# Substitutions in a minibinder against a Bacteroidales lipocalin-like domain-containing protein

Target sequence: MNFKGSHVLLLFFLSNLLFLSCSDDKDILKLDAESLKQTSWSGQHIESYNGGENVLYSEVGIIFYTTETGRYDLKYETDVDPSITEFEYFVDGKLLFIKNNISLGGYWLLIEKSKDKMVLEQSSGGEYSYKATLILERRH

Starting binder: MSEEDEEYLKVLEEILEQNLRLVEVPGMSDEQLKNVLIGRFGDALYEAMSNEEAVAQLEKEATSDDGKRIFRLMKEVVEAR

The two are predicted to dock like this:
Amino acid sequence: MNFKGSHVLLLFFLSNLLFLSCSDDKDILKLDAESLKQTSWSGQHIESYNGGENVLYSEVGIIFYTTETGRYDLKYETDVDPSITEFEYFVDGKLLFIKNNISLGGYWLLIEKSKDKMVLEQSSGGEYSYKATLILERRH
Amino acid sequence: MSEEDEEYLKVLEEILEQNLRLVEVPGMSDEQLKNVLIGRFGDALYEAMSNEEAVAQLEKEATSDDGKRIFRLMKEVVEAR
């Protein structure tokens, strides 16, 4: 078994993998409750059920009142008026946890963040999988 | 009803309302609605459905055909657990 060419390729491949790992952007994407408090956001809430066979869209607004509390509103296409829910929350790195809530409750993972934009995702795996996405823009 | 019962009822009402929106999605079968109830609402549904006063009140409120369908599915999911 002679792999002279394979050894060179493998070393090159491993070298490139190490650089890709070191350039991970984990430290850039963070949530900070002090930065969130007294901010207002609006955008889309997208829910995908049954492996994507069933998709539901709603308009969302979120106000973070304090470092631990906020309010969101949801309006689906067939709704006359938005539903409004007050919530408690905390953040931890890339995670936002909305407590004691049905519609937006649970853990959200920060996927994208800038001064005026946040994208968060929530999912559950297995045979009952679903995925939800919040695409939010800062309101001024 | 106590304040605690009203909190559980609010949870159940939100689950019902969310699933009423899903009924309008084409191709949504009873099996797919049960999958949503289990997969998205699971623990909240199970806990809130354990409150007999809240469940009784939700049954009175679920007057539409779609509402009755979803309430039935909520019970079936809990009973099958």

The site on this lipocalin-like protein combined strand residues, including E47, Y49 and L56, with loops bearing Y76, D79, I102 and Y128. The 81-residue binder met it with helices 1 and 2 and the loop between them. All structures here, and all gains, losses and ties in binding, were computed rather than measured.

## 1. Q32R+F41S

In binder helix 2, Q32 lay against target N50 and hydrogen-bonded to target E53, while F41 rested on target I102. By the model's reckoning, the variant was a weaker binder than the starting design, which remained the working design. It had no reliable placement on the target. Serine may have removed useful hydrophobic contact, but the two effects could not be separated.

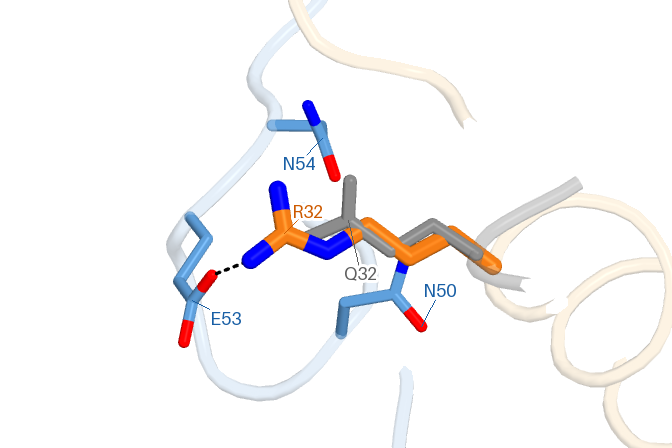
Q32R near target N50, E53 and N54, with the old side chain gray, the new one orange and target residues blue. Each close-up shows one of several predicted models, with close polar atoms joined by dashes; some don't hold up in repeat predictions, and the text doesn't count them.

## 2. N35Q+I38L

N35 and I38, in binder helix 2, both touched target Y128, and N35 hydrogen-bonded to target N50. Following the substitutions, predicted binding was reduced. The binding geometry was uncertain, though a longer amide or a differently branched side chain may have fitted poorly around the tyrosine.

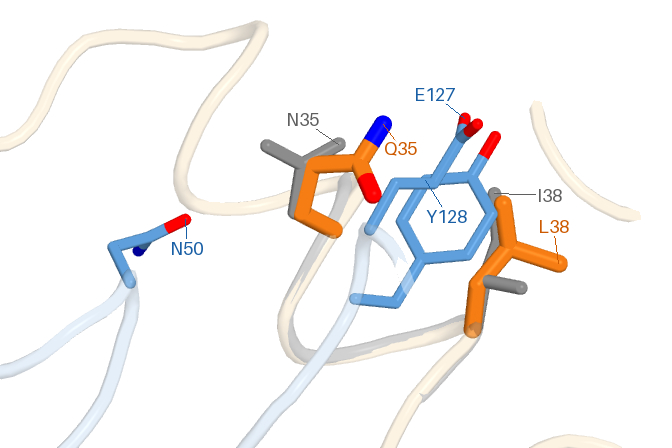
N35Q+I38L laid onto the earlier pose, with target N50, E127 and Y128.

## 3. Q32L+R40W

Binder Q32 contacted target N50 and E53. R40, also in helix 2, formed a salt bridge with target E47, lay against target Y49 and Y130, and hydrogen-bonded to Y49 and the target S103 backbone. The modelled complex bound less tightly than the working design's. No dependable pose emerged; both substitutions removed polar groups, and either could have been responsible.

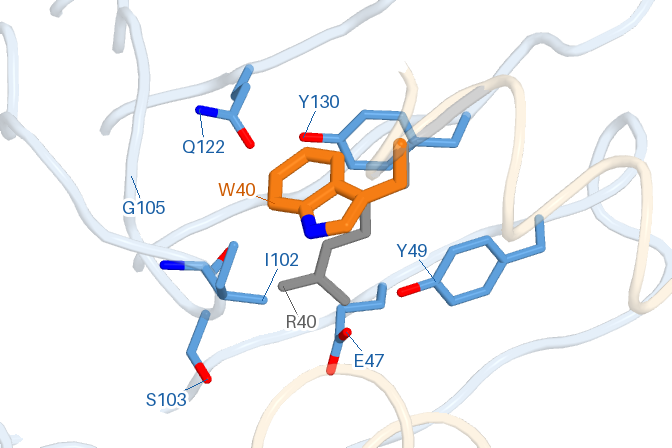
R40W laid onto the earlier pose, near target E47, Y49, S103 and Y130.

## 4. G67A

G67, in binder helix 4, had no steady contact with the target. The prediction flagged G67A as possibly neutral for affinity, and it was not kept. Alanine made no lasting contact either, which probably explained the tie.

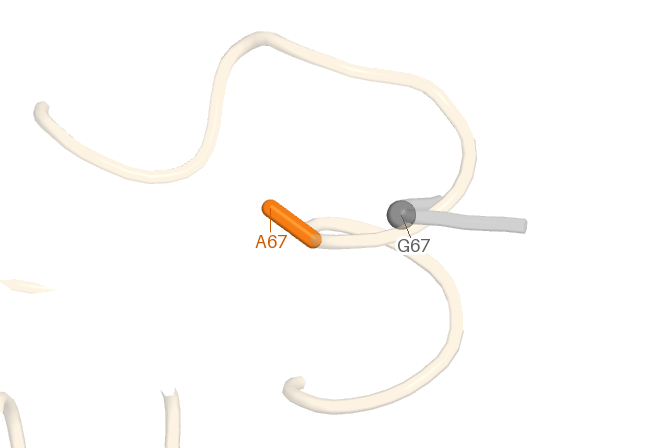
G67A, with no target residue close enough to draw.

## 5. R40Q

This substitution changed only binder R40, the partner of target E47, Y49, S103 and Y130. The model rated the variant a weaker binder than the working design and could not place it with confidence. Shorter and uncharged, glutamine presumably could not reproduce arginine's combination of reach, hydrogen bonding and aromatic contact.

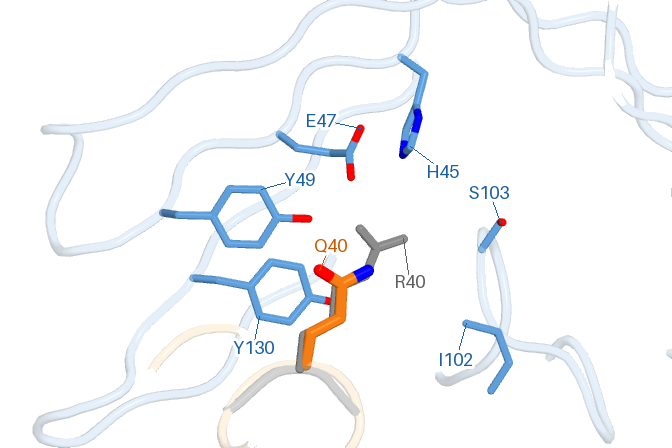
R40Q laid onto the earlier pose, near target E47, Y49, S103 and Y130.

## 6. E24F+V25Y

At the end of binder helix 1, E24 grazed target T78 and V25 touched target N54. With both substitutions, computed binding fell. The pose was unresolved, so crowding by the two aromatic rings was only a conjecture.

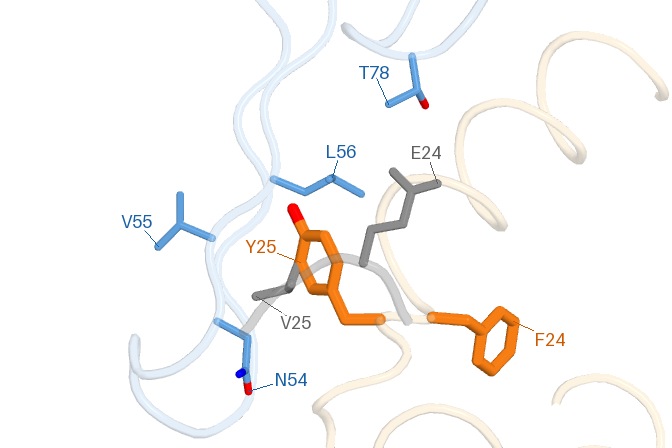
E24F+V25Y laid onto the earlier pose, with target N54, V55, L56 and T78.

## 7. F41M

Binder F41 rested against I102 in a target loop. The variant's complex was predicted to be less tight than the working design's. No trustworthy contacts could be read, but flexible methionine may have covered the isoleucine less well than a flat ring.

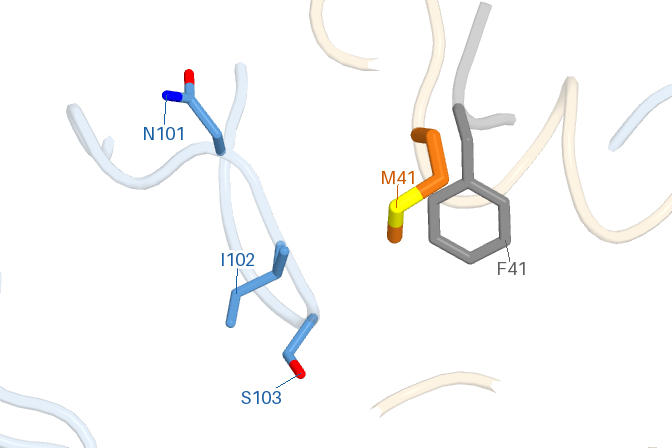
F41M near target N101, I102 and S103.

## 8. Q18H

Q18, in binder helix 1, hydrogen-bonded to target E47 and Y76. Q18H was flagged for a predicted affinity gain and became the working design.

Histidine kept the bond to target E47, exchanged target Y76 for Y49 as a partner, and touched target L56. The binder's Q32 backbone also gained a hydrogen bond to target N50. The imidazole ring probably suited this mixed patch by offering both polar nitrogens and a flat packing face.

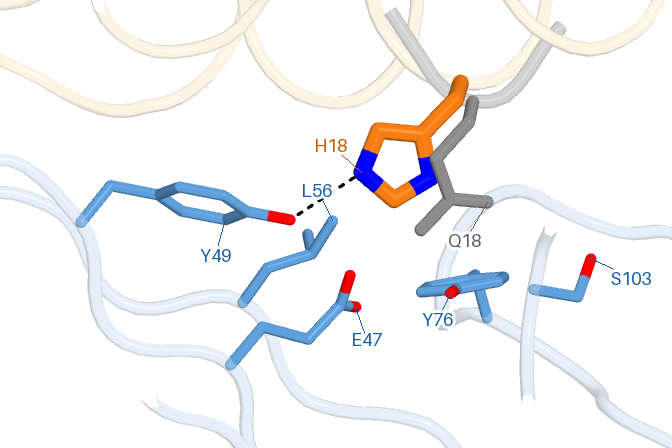
Q18H among target E47, Y49, L56, Y76 and S103.

## 9. H18M

Binder H18 linked target E47, Y49 and L56. In the model's estimation, H18M was a weaker binder than the working design. Methionine lay against target I102 and S103 instead, and binder R21 lost contact with target L56. Nonpolar contact apparently could not replace histidine's hydrogen bonds.

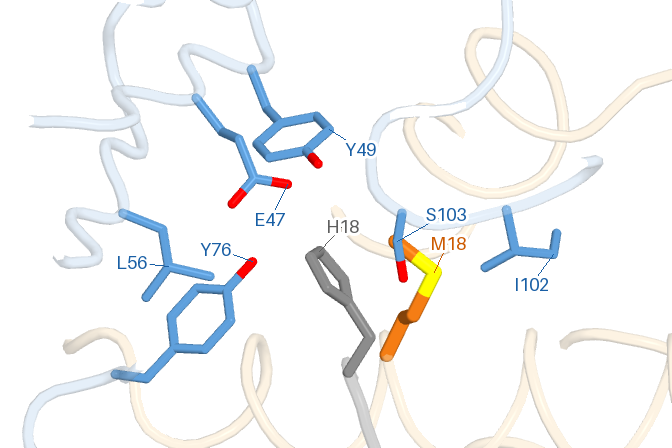
H18M with target E47, Y49, L56, I102 and S103.

## 10. R21T+I38L

R21, in binder helix 1, lay along target L56 and Y76 and formed a salt bridge with target D79; binder I38 touched target Y128. Following the substitutions, predicted binding was greatly reduced. Both new residues retained the packing contacts, but the salt bridge was gone. That loss was the likeliest cause, although I38L, also present in variant 2, was never tested alone.

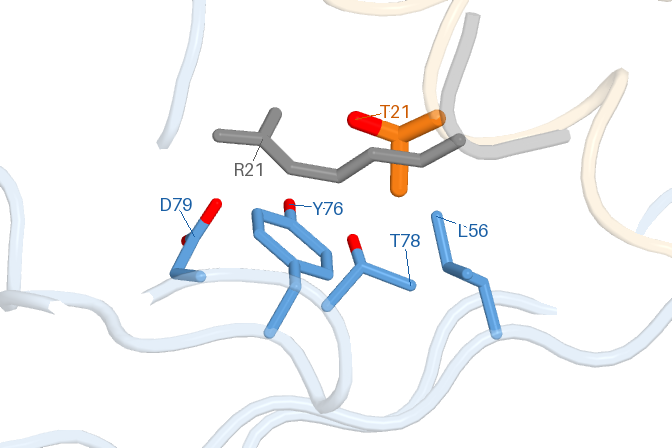
R21T near target L56, Y76, T78 and D79.

## 11. V25P

In the working design, binder V25 only brushed target V55. The modelled complex bound about as tightly as before, and valine was retained. Proline made no steady target contact, while binder R40 gained a hydrogen bond to the target I102 backbone. Lying at the helix end probably made proline tolerable.

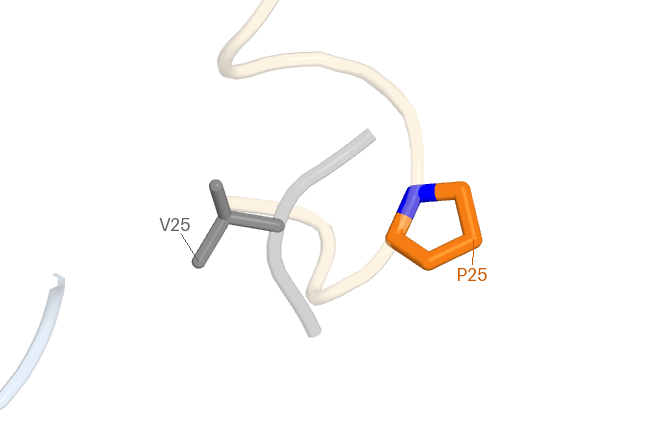
V25P, with the old binder laid onto the new pose and no target residue close enough to draw.

## 12. L22K

L22, in binder helix 1, sat against target L56. L22K was flagged for a large predicted affinity loss. The variant had no convincing pose, plausibly because burying a charge against this hydrophobic patch was costly.

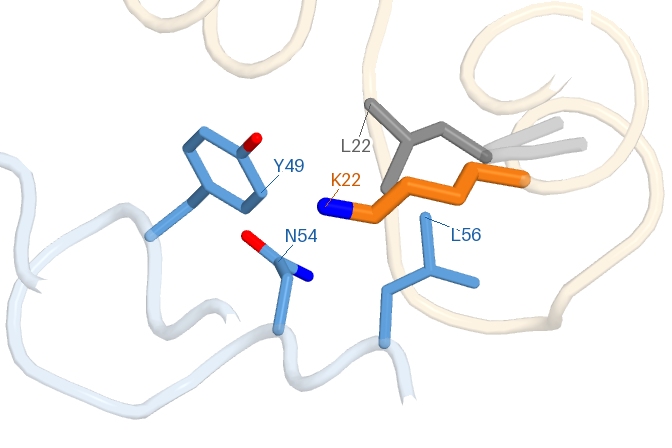
L22K laid onto the earlier pose, with target Y49, N54 and L56.

## 13. R21W+N35T

Binder R21 engaged target L56, Y76 and D79, and binder N35 engaged target N50 and Y128. The model judged the variant a far weaker binder than the working design and left its placement uncertain. Tryptophan could not supply the salt bridge, and threonine may have missed target N50, but neither effect was isolated.

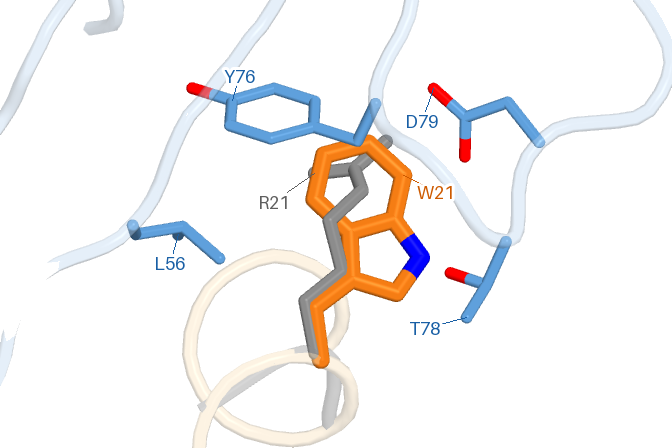
R21W laid onto the earlier pose, with target L56, Y76, T78 and D79.

## 14. Q32M

Binder Q32 hydrogen-bonded to target E53 and met target N50 through packing and a backbone hydrogen bond. After Q32M, predicted binding was essentially unaltered, and glutamine stayed. Methionine preserved both N50 interactions but lost the E53 bond. New hydrogen bonds joined the binder P26 backbone to target N54, and binder R40 to the target I102 backbone. The E53 bond therefore seemed dispensable or replaceable.

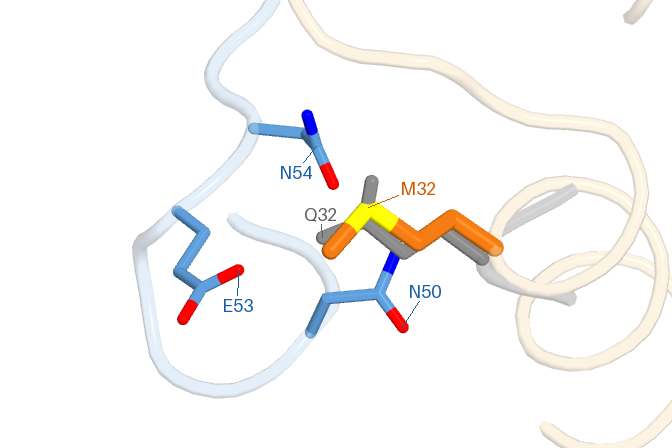
Q32M near target N50, E53 and N54.

## 15. E17A+P26N

E17, in binder helix 1, held a negative charge close to target D79; P26, in the following loop, had no steady target contact. The variant was predicted to bind far more tightly and became the working design.

A17 made no steady contact. N26 touched target N54 and hydrogen-bonded to the target V55 backbone, while binder V25 gained contact with target L56. Relief of repulsion and a new grip on the strand may both have helped. Neither was isolated, although the close approach of the like charges had also vanished in variants 9, 10, 11 and 14 without a gain.

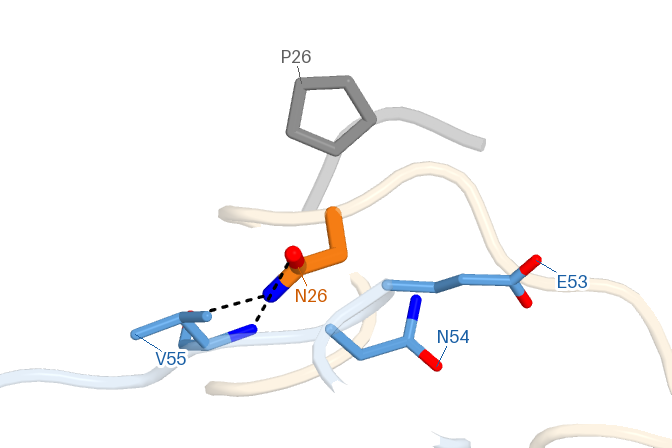
P26N beside target E53, N54 and V55.

## 16. L22A+G27R

Binder L22 now lay against target Y49 and L56, and G27 in the binder loop skimmed target N54. The pair was flagged for a large computed affinity loss.

Neither new residue held a target contact. Binder H18 lost its bond to target E47, and binder R21 and E24 parted from target L56 and T78, respectively, though the binder G39 backbone gained a bond to target S124. Shrinking L22 probably loosened the interface, but G27R may have contributed.

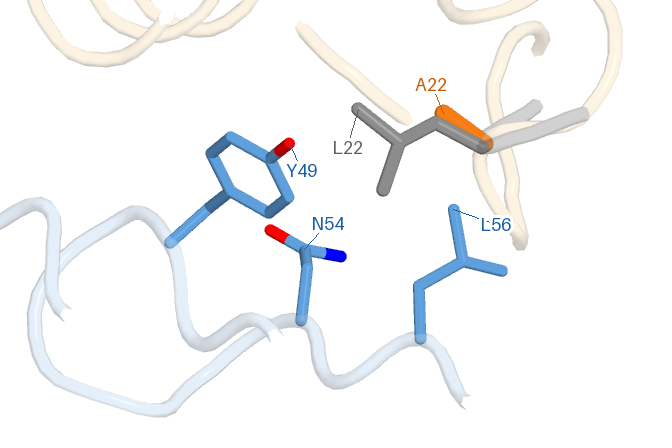
L22A near target Y49, N54 and L56.

## 17. L22M

Binder L22, against target Y49 and L56, was this time changed alone. By the model's reckoning, the variant was about as good a binder as the working design, and leucine stayed. Methionine kept both contacts, suggesting that hydrophobic bulk mattered more here than exact shape.

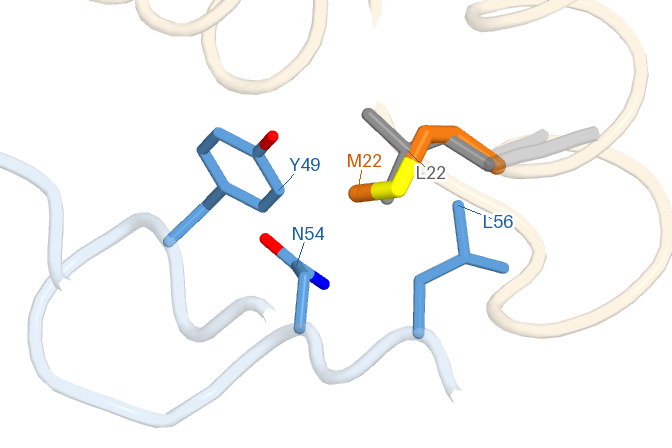
L22M near target Y49, N54 and L56.

## The final design and what the predictions favored

The best design, E17A+Q18H+P26N, was predicted to bind far better than the start, with a confidently modelled interface.

Final binder: MSEEDEEYLKVLEEILAHNLRLVEVNGMSDEQLKNVLIGRFGDALYEAMSNEEAVAQLEKEATSDDGKRIFRLMKEVVEAR

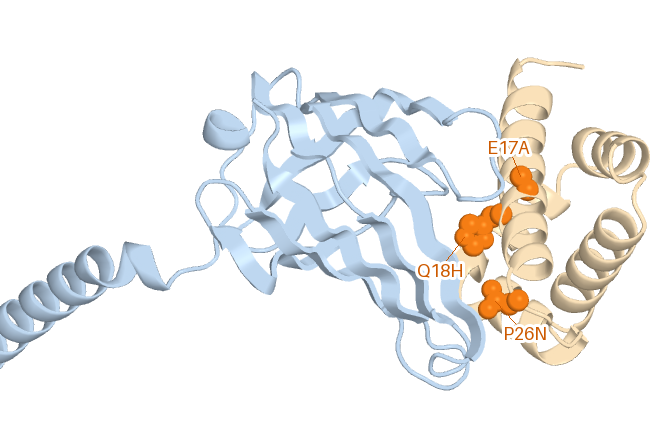
The final complex, with the target pale blue, the binder pale orange and side chains that differ from the start as orange spheres.

In binder helix 1, the predictions favored histidine at 18 to bond with target E47 and Y49, arginine at 21 to pair with target D79, and leucine or methionine at 22 to cover target Y49 and L56. They also favored an uncharged residue at 17 together with asparagine at loop position 26, which reached the target V55 backbone.

In helix 2, they favored phenylalanine at 41 against target I102 and arginine at 40 against target Y49, Y130 and the S103 backbone, although its salt bridge to target E47 was absent from the final model. Binder N35 and I38 seemed worth keeping beside target Y128, on evidence from paired substitutions only.

V25P, Q32M and G67A were tolerated without benefit. The predictions argued against lysine at 22, methionine at 18 or 41, and glutamine at 40. Less directly, they discouraged shrinking residue 22, removing the charge at 21, or placing aromatic rings at both 24 and 25.